Editing a minibinder against a Sphingobacterium RteC domain-containing protein

Target, the RteC domain-containing protein: MKYPLNKIIDKIHHQEEKFLSNSSCLIDAAKQMTFYLQGLLSAVKKYVLNEDLKNDEEEVQFFRTIKPQILGRLIYYNKVYRIDTTYAVTNGKMY

Starting binder: MSPIERAVRSYVRKVRKIKNAKSIEEAIDIFEEAREDVPRSLSKGDVLKVFPIVGYLNEKGDF

In silico complex, binder last:
């Protein structure tokens, strides 16, 4: 596998630190993080699930592993900061 | 064209290149670079307007 799970988790944590340290408002930081996670999930999904050219079984399995991690962070921001994530997750059934 | 509209178009153009990525690492790098360029030309409040718009366009399948 070319891109291990912990690298994506580290990117997510780094981005959380960046938004929290650079924002004067926690809600604005949470909004920025929500939109970052939505974009990250979309980018990986577009690559991994884009037809026969990207049918690497290890990459597909990697996506299936990281997807719940990203969705869990989106649910966290919805629950704690009440950020609307209807585009990504409302009850754990959507992406 | 407003600065926000320009930033949205620039972001969308850059992330459309993900279809040409040759690895997950490259796809993420393309996303990261496109996202990092947005705040350089906008106020903090304007940045908060760009990413809801691009999220909506992404949900519609525009890229």
């Amino acid at each position: 596998m070319k891109y291990p799970l912990n690298k994506i988790i580290d990117k997510i944590h780094h981005q959380e630190e960046k938004f929290l340290s650079n924002s004067s408002c926690l809600i604005d930081a949470a909004k920025q993080m929500t939109f970052y996670l939505q974009g990250l999930l979309s980018a990986v999904k577009k690559y991994v699930l884009n037809e026969d050219l990207k049918n690497d079984e290890e990459e597909v399995q990697f996506f299936r592993t990281i997807k719940p991690q990203i969705l869990g962070r989106l649910i966290y921001y919805n629950k704690v900061y009440r950020i609307d994530t209807t585009y990504a997750v409302t009850n754990g059934k959507m992406y | 064209m407003s600065p926000i509209e320009r930033a949205v178009r620039s972001y969308v153009r850059k992330v459309r290149k993900i279809k040409n990525a040759k690895s997950i690492e490259e796809a993420i790098d393309i996303f990261e670079e496109a996202r990092e360029d947005v705040p350089r030309s906008l106020s903090k409040g304007d940045v908060l307007k760009v990413f809801p718009i691009v999220g909506y366009l992404n949900e519609k399948g525009d890229f």

All structures and binding outcomes here are computed predictions, not laboratory measurements.

1. Q: What is the expected effect of the binder edits p.Ala21Tyr + p.Arg35Ile? A: They are expected to diminish binding greatly, so the starting design remains the current lead. There, binder Ala21 rests against target Tyr47 from a loop, while Arg35 in helix 2 lies against target Phe19 and Tyr36 and hydrogen-bonds to the backbone of target Gln32. Tyrosine may be too bulky, and isoleucine's side chain cannot hydrogen-bond, but the variant has no reliable pose to confirm either explanation.

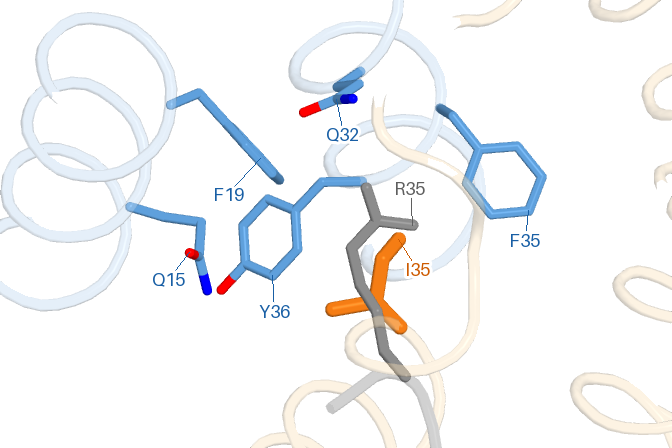
The p.Arg35Ile edit, with the old side chain gray, the new one orange, and target Phe19, Gln32 and Tyr36 blue. Each close-up shows one of several predicted models, with close polar atoms joined by dashes; only those that persist from model to model count as bonds in the text.

2. Q: How should p.Ser23Lys + p.Phe31Ala + p.Leu48Ser rank against the current lead? A: Far below it in predicted binding. Binder Phe31 covers target Tyr36, Gly39, Leu40 and Ala43, Leu48 in helix 3 meets target Asp28, and loop residue Ser23 only grazes the target. The variant cannot be placed confidently, plausibly because two large hydrophobic side chains are gone.

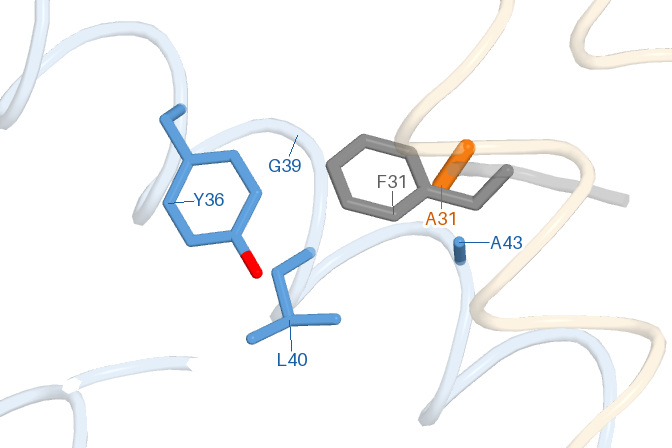
The p.Phe31Ala edit beside target Tyr36, Gly39, Leu40 and Ala43.

3. Q: Should I worry about binding with p.Ile28Lys + p.Phe51Tyr? A: Yes, it is predicted to worsen sharply. Binder Ile28 nestles among target Tyr3, Ile8, Lys11, Leu40 and Val44, and binder Phe51 meets target Phe35. Burying lysine's charge in a mostly nonpolar patch is probably costly, although the new pose is uncertain and the added hydroxyl could also matter.

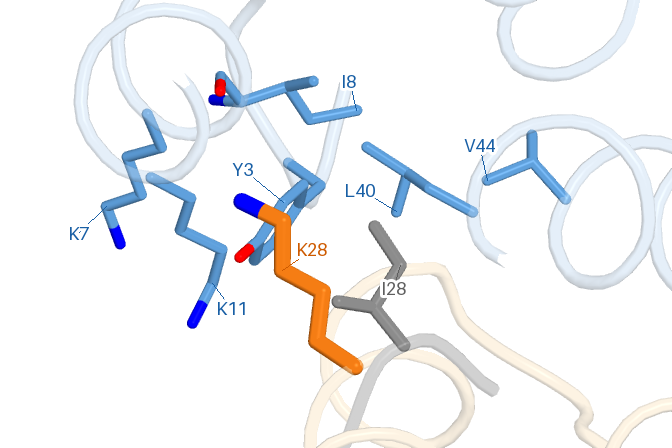
The p.Ile28Lys edit, overlaid on the earlier pose, among target Tyr3, Ile8, Lys11, Leu40 and Val44.

4. Q: Does p.Ser23Ile + p.Glu59Ala give a better, worse or equivalent binder? A: A worse one, by prediction. Binder Ser23 brushes target Lys2, Tyr47 and Glu59, while the binder's own Glu59, in helix 3, just reaches target Ala88. These light contacts do not explain the loss, and no dependable new pose emerges.

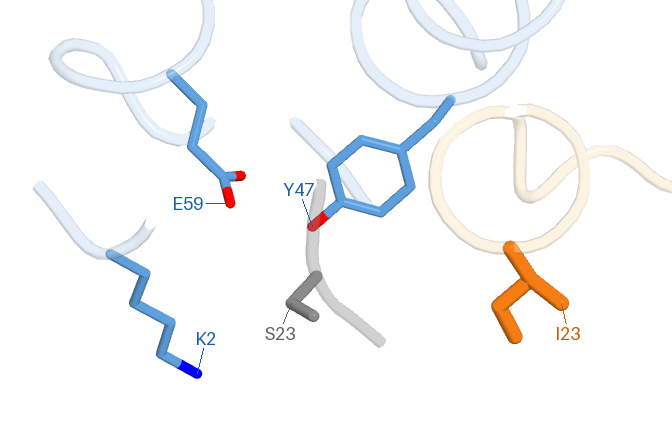
The p.Ser23Ile edit, overlaid on the earlier pose, near target Lys2, Tyr47 and Glu59.

5. Q: How does p.Tyr56Glu + p.Asn58Lys + p.Lys60Leu affect affinity? A: Predicted affinity falls steeply. In binder helix 3, Asn58 sits against target Ser42, Tyr56 skims target Tyr87, and Lys60 has no lasting partner. Lysine at 58 might be repelled by target Lys46, but the variant's placement is too uncertain to tell.

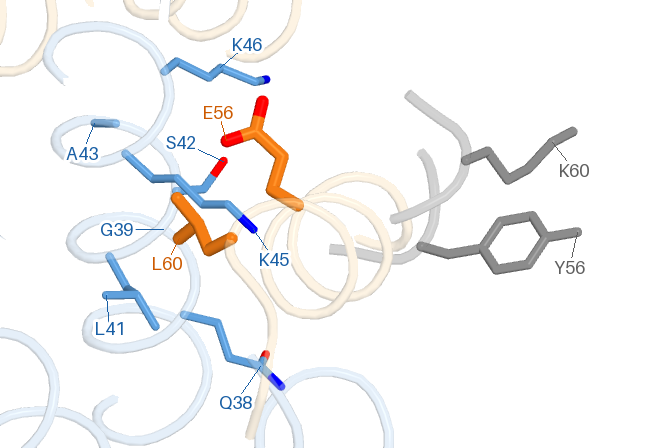
The p.Tyr56Glu + p.Lys60Leu edits, overlaid on the earlier pose, with target Ser42, Lys45 and Lys46.

6. Q: Does p.Lys49Leu + p.Pro52Glu do anything to binding? A: Yes, it is predicted to weaken it greatly. Neither original residue, both in binder helix 3, touches the target consistently, and the variant has no trustworthy pose. The contacts leave this result unexplained.

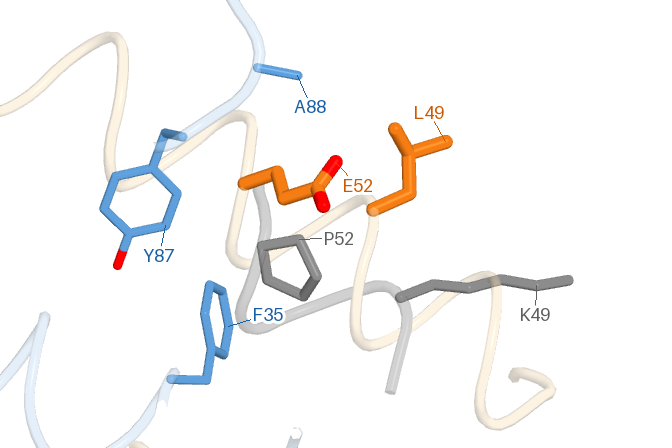
The p.Lys49Leu + p.Pro52Glu edits with target Phe35, Tyr87 and Ala88.

7. Q: What effect is expected from p.Glu25Ala + p.Tyr56Leu + p.Phe63Tyr? A: Binding is expected to diminish. Binder Glu25 leans on target Tyr3, Tyr56 lightly touches target Tyr87, and the backbone of the terminal Phe63 hydrogen-bonds to target Lys46. Shortening residue 25 may sacrifice packing, but the new contacts are uncertain and no single edit can be blamed.

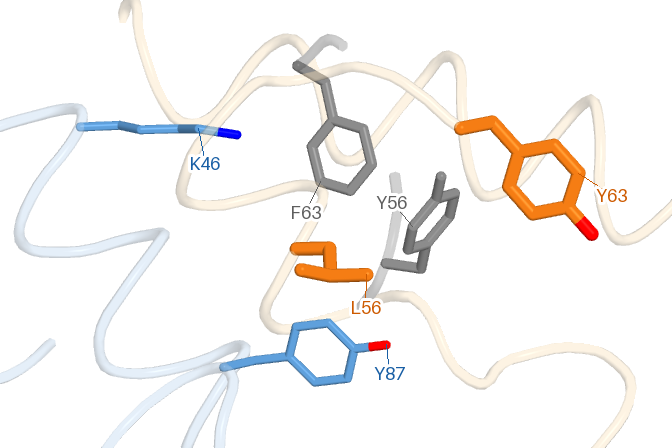
The p.Tyr56Leu + p.Phe63Tyr edits, overlaid on the earlier pose, with target Lys46 and Tyr87.

8. Q: Where does p.Ala21Leu + p.Ile24Leu rank against the current lead? A: Predicted binding is far below it. Binder Ala21 adjoins target Tyr47, and Ile24 in helix 2 fits among target Tyr3, Tyr47, Glu59 and Phe62. Both positions stay hydrophobic, yet the variant finds no convincing pose, suggesting that size or branching matters here.

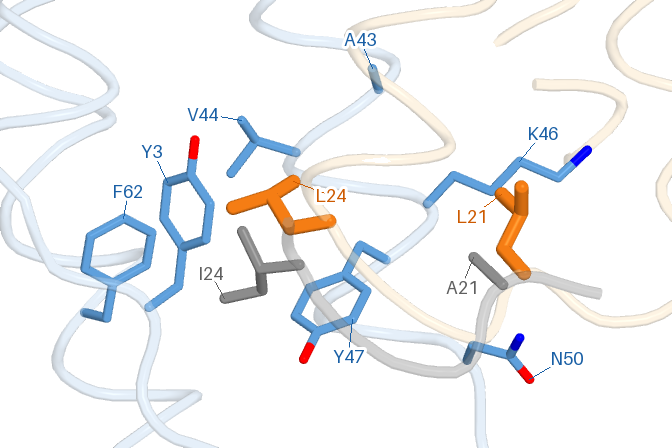
The p.Ala21Leu + p.Ile24Leu edits near target Tyr3, Tyr47 and Phe62.

9. Q: Should I worry about binding with p.Lys44Thr + p.Asn58Asp + p.Asp62Val? A: No, it is predicted to improve greatly, and this variant becomes the current lead. Where binder Asn58 simply touched target Ser42, Asp58 hydrogen-bonds to it and forms a salt bridge with target Lys46. Binder Thr44 loses lysine's faint contact with target Ser24, and position 62 still has no regular partner. Elsewhere, binder Val15 meets target Lys46, the binder's Lys22 backbone bonds to target Tyr47, and binder Glu25 pairs with target Lys7. The new carboxylate is a plausible contributor, though it is not tested alone.

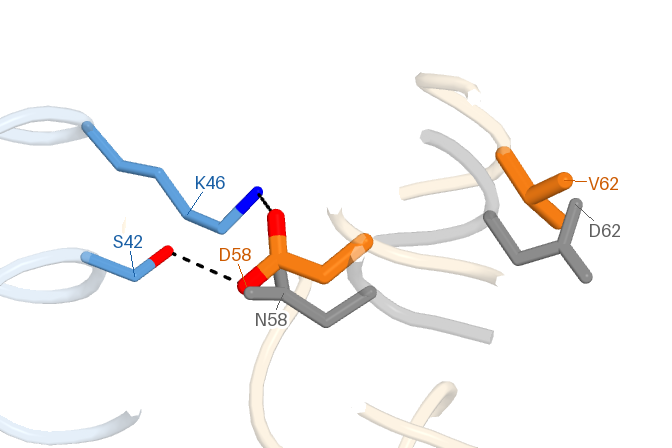
The p.Asn58Asp + p.Asp62Val edits with target Ser42 and Lys46.

10. Q: Is p.Ser23Leu + p.Phe31Ser + p.Tyr56Gly better, worse or equivalent? A: It is modelled as a far worse binder. It removes the binder's Phe31 ring from target Tyr36, Gly39, Leu40 and Ala43, and its Tyr56 ring from target Tyr87, while enlarging the peripheral Ser23. No reliable pose results. Lost packing is a likely cause, and glycine may also loosen helix 3.

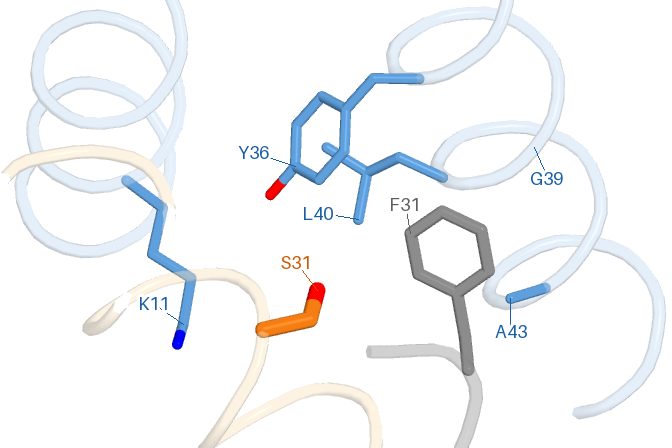
The p.Phe31Ser edit, overlaid on the earlier pose, beside target Tyr36, Gly39, Leu40 and Ala43.

11. Q: What does p.Phe31His + p.Arg35Tyr + p.Pro52Glu do to affinity? A: No discernible change is predicted, so the edits are not kept. Binder His31 retains phenylalanine's neighbours and adds hydrogen bonds to the backbone of target Tyr36 and Leu40. Binder Tyr35 preserves arginine's contacts and reaches target Phe19, while Glu52, like proline in the current lead, touches target Phe35. Other contacts come and go. A ring at 31 seems able to preserve the fit, but extra hydrogen bonds do not guarantee a gain.

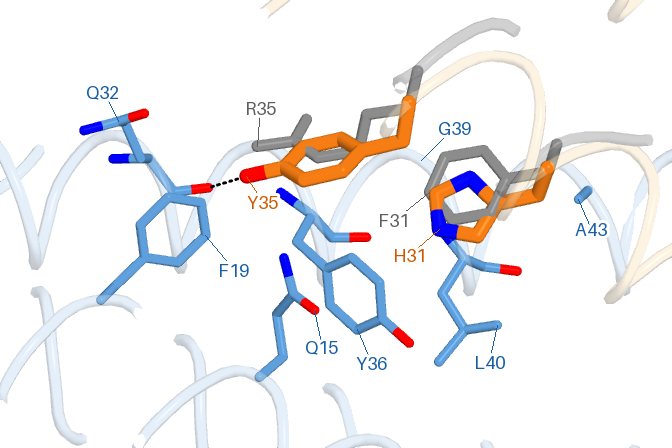
The p.Phe31His + p.Arg35Tyr edits with target Phe19, Gln32, Tyr36 and Leu40.

12. Q: Does p.Arg35Phe + p.Pro52Tyr change binding at all? A: Yes, it strengthens predicted binding, and both edits join the current lead. Binder Phe35 gives up arginine's bond to the target Gln32 backbone and settles among target Phe19, Phe35 and Tyr36. Binder position 52 trades target Phe35 for Tyr87, and binder Leu48 gains target Lys31 and Phe35. Nonpolar packing in this aromatic patch may outweigh the lost bond, though either edit could drive the gain.

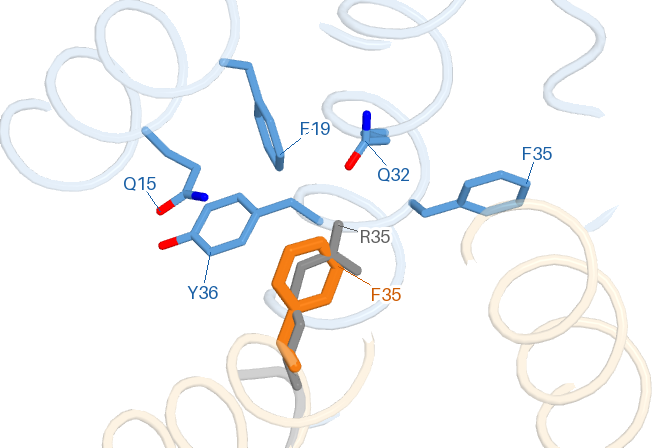
The p.Arg35Phe edit among target Phe19, Gln32, Phe35 and Tyr36.

13. Q: What is the expected effect of p.Glu25Asp + p.Val47Ser + p.Glu59Arg? A: Essentially none is expected, and the current lead stands. Binder Asp25 keeps the contact with target Tyr3 and the salt bridge to target Lys7, so a shorter acid appears sufficient. Binder Arg59 lies against target Tyr87 as glutamate did, and Ser47 loses only a glancing contact with target Gln32.

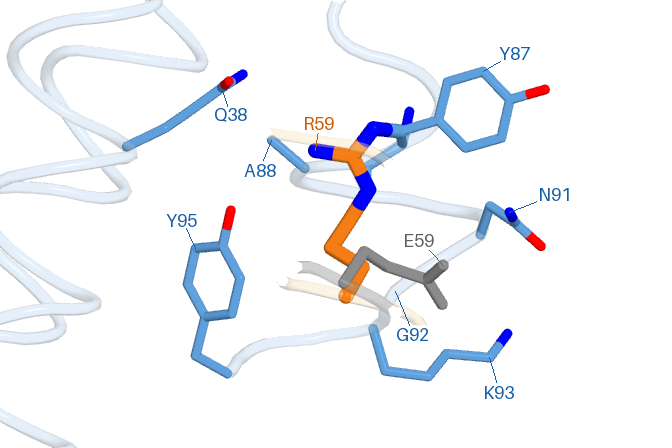
The p.Glu59Arg edit near target Tyr87, Ala88 and Asn91.

14. Q: How should p.Ile18Val + p.Pro39Leu + p.Glu59Arg rank against the current lead? A: Above it in predicted binding, so all three edits are carried forward. In binder helix 2, Leu39 reaches target Phe19, where proline had no stable contact. Val18 in helix 1 keeps target Ala43, Lys46 and Tyr47, and Arg59 keeps target Tyr87, although binder Tyr56 loses it. Leucine may help by extending the hydrophobic face and suiting a helix better than proline, but its effect is not isolated.

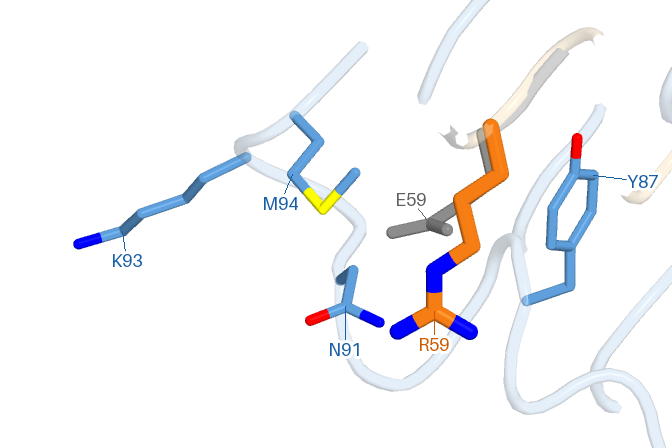
The p.Glu59Arg edit with target Tyr87, Asn91, Lys93 and Met94.

15. Q: Should I worry about binding with p.Lys19Leu + p.Val47Asn? A: No, predicted binding is about the same, and the current lead is unchanged. Binder Leu19 keeps the backbone hydrogen bond to target Asn50 and adds contact with target Lys46. Binder Asn47 turns a faint touch on target Gln32 into a hydrogen bond. That bond may merely replace one to water, which would limit its value.

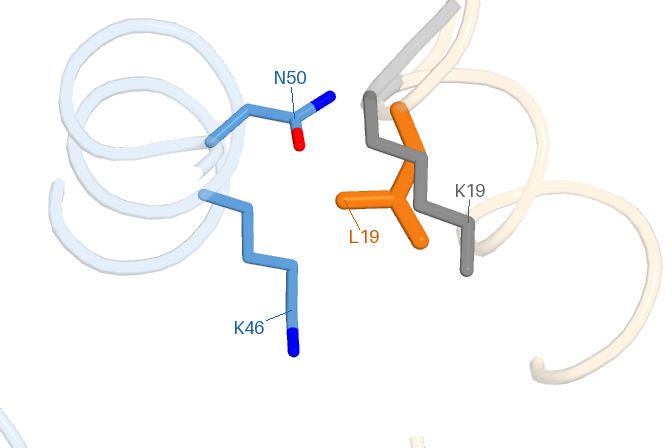
The p.Lys19Leu edit beside target Lys46 and Asn50.

16. Q: Is p.Ala21Leu + p.Glu25Asn + p.Phe31Tyr better, worse or equivalent? A: It is a worse binder by prediction and is set aside. Binder Leu21 only grazes target Tyr47, where alanine sat closely, and neutral Asn25 loses target Tyr3 and the salt bridge to target Lys7. Binder Tyr31 keeps the ring's contacts and bonds to the backbone of target Tyr36 and Leu40. Among other shifts, binder Val18 leaves target Ala43 and Tyr47, while binder Asp29 pairs with target Lys11. Crowding at 21 or the lost charge at 25 could outweigh the gains.

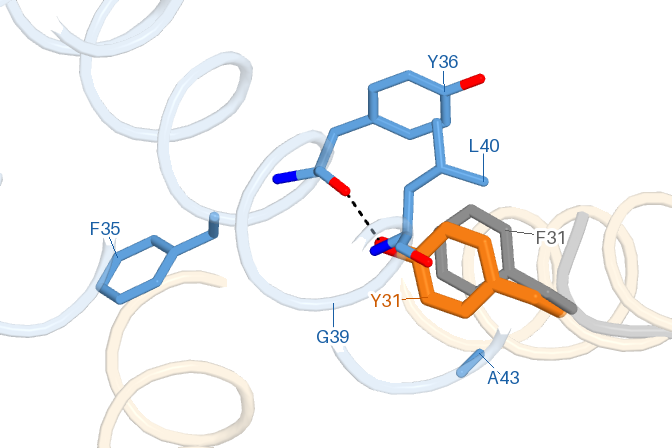
The p.Phe31Tyr edit beside target Tyr36, Gly39, Leu40 and Ala43.

17. Q: How does p.Ser23Arg + p.Glu32Asp + p.Leu48Phe affect affinity? A: Computed affinity decreases, so the edits are dropped. Binder Arg23 loses serine's backbone hydrogen bond to target Tyr47. Neighbouring Ile24 gains backbone bonds to target Tyr47 and Glu59 but leaves target Val48. Binder Asp32 still bonds to target Lys11 and Tyr36, though without glutamate's packing against that lysine, and binder Phe48 keeps leucine's partners. A shifted loop or the shorter acid may be responsible, but the contacts give no clear answer.

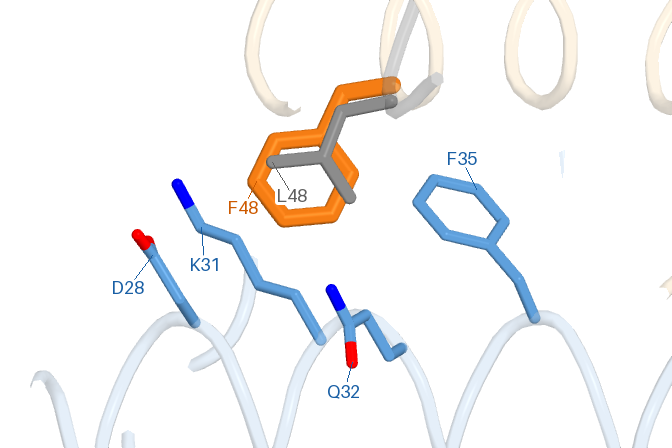
The p.Leu48Phe edit with target Asp28, Lys31, Gln32 and Phe35.

The best design comes from round 14 and is predicted to bind far better than the start. It carries p.Ile18Val + p.Arg35Phe + p.Pro39Leu + p.Lys44Thr + p.Pro52Tyr + p.Asn58Asp + p.Glu59Arg + p.Asp62Val.

Final binder: MSPIERAVRSYVRKVRKVKNAKSIEEAIDIFEEAFEDVLRSLSTGDVLKVFYIVGYLDRKGVF

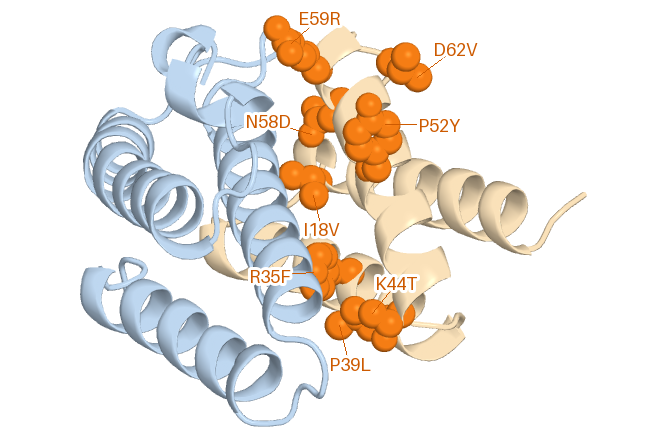
The final complex, with the target pale blue, the binder pale orange and side chains that differ from the start as orange spheres.

What does this target want from a binder? Every round combines edits, so preferences at single positions are inferences. The predictions favor a hydrophobic face on binder helix 2: isoleucine at 24 and 28 near target Tyr3, a ring at 31 over target Gly39 and Ala43, and phenylalanine at 35 with leucine at 39 against target Phe19. In helix 3, binder Leu48 and Phe51 extend this surface to target Phe35.

Around that core, the predictions favor acids facing target lysines: binder Asp58 with target Lys46 and Ser42, glutamate or aspartate at 25 with target Lys7, and binder Glu32 with target Lys11. They also favor keeping binder Ala21 and Ser23 small beside target Tyr47.

The binder changes to avoid are those seen only in variants predicted to bind worse, notably enlarging 21 or 23, putting lysine at 28 or 58, removing the ring at 31 or the charge at 25, and replacing Leu48 or Tyr56.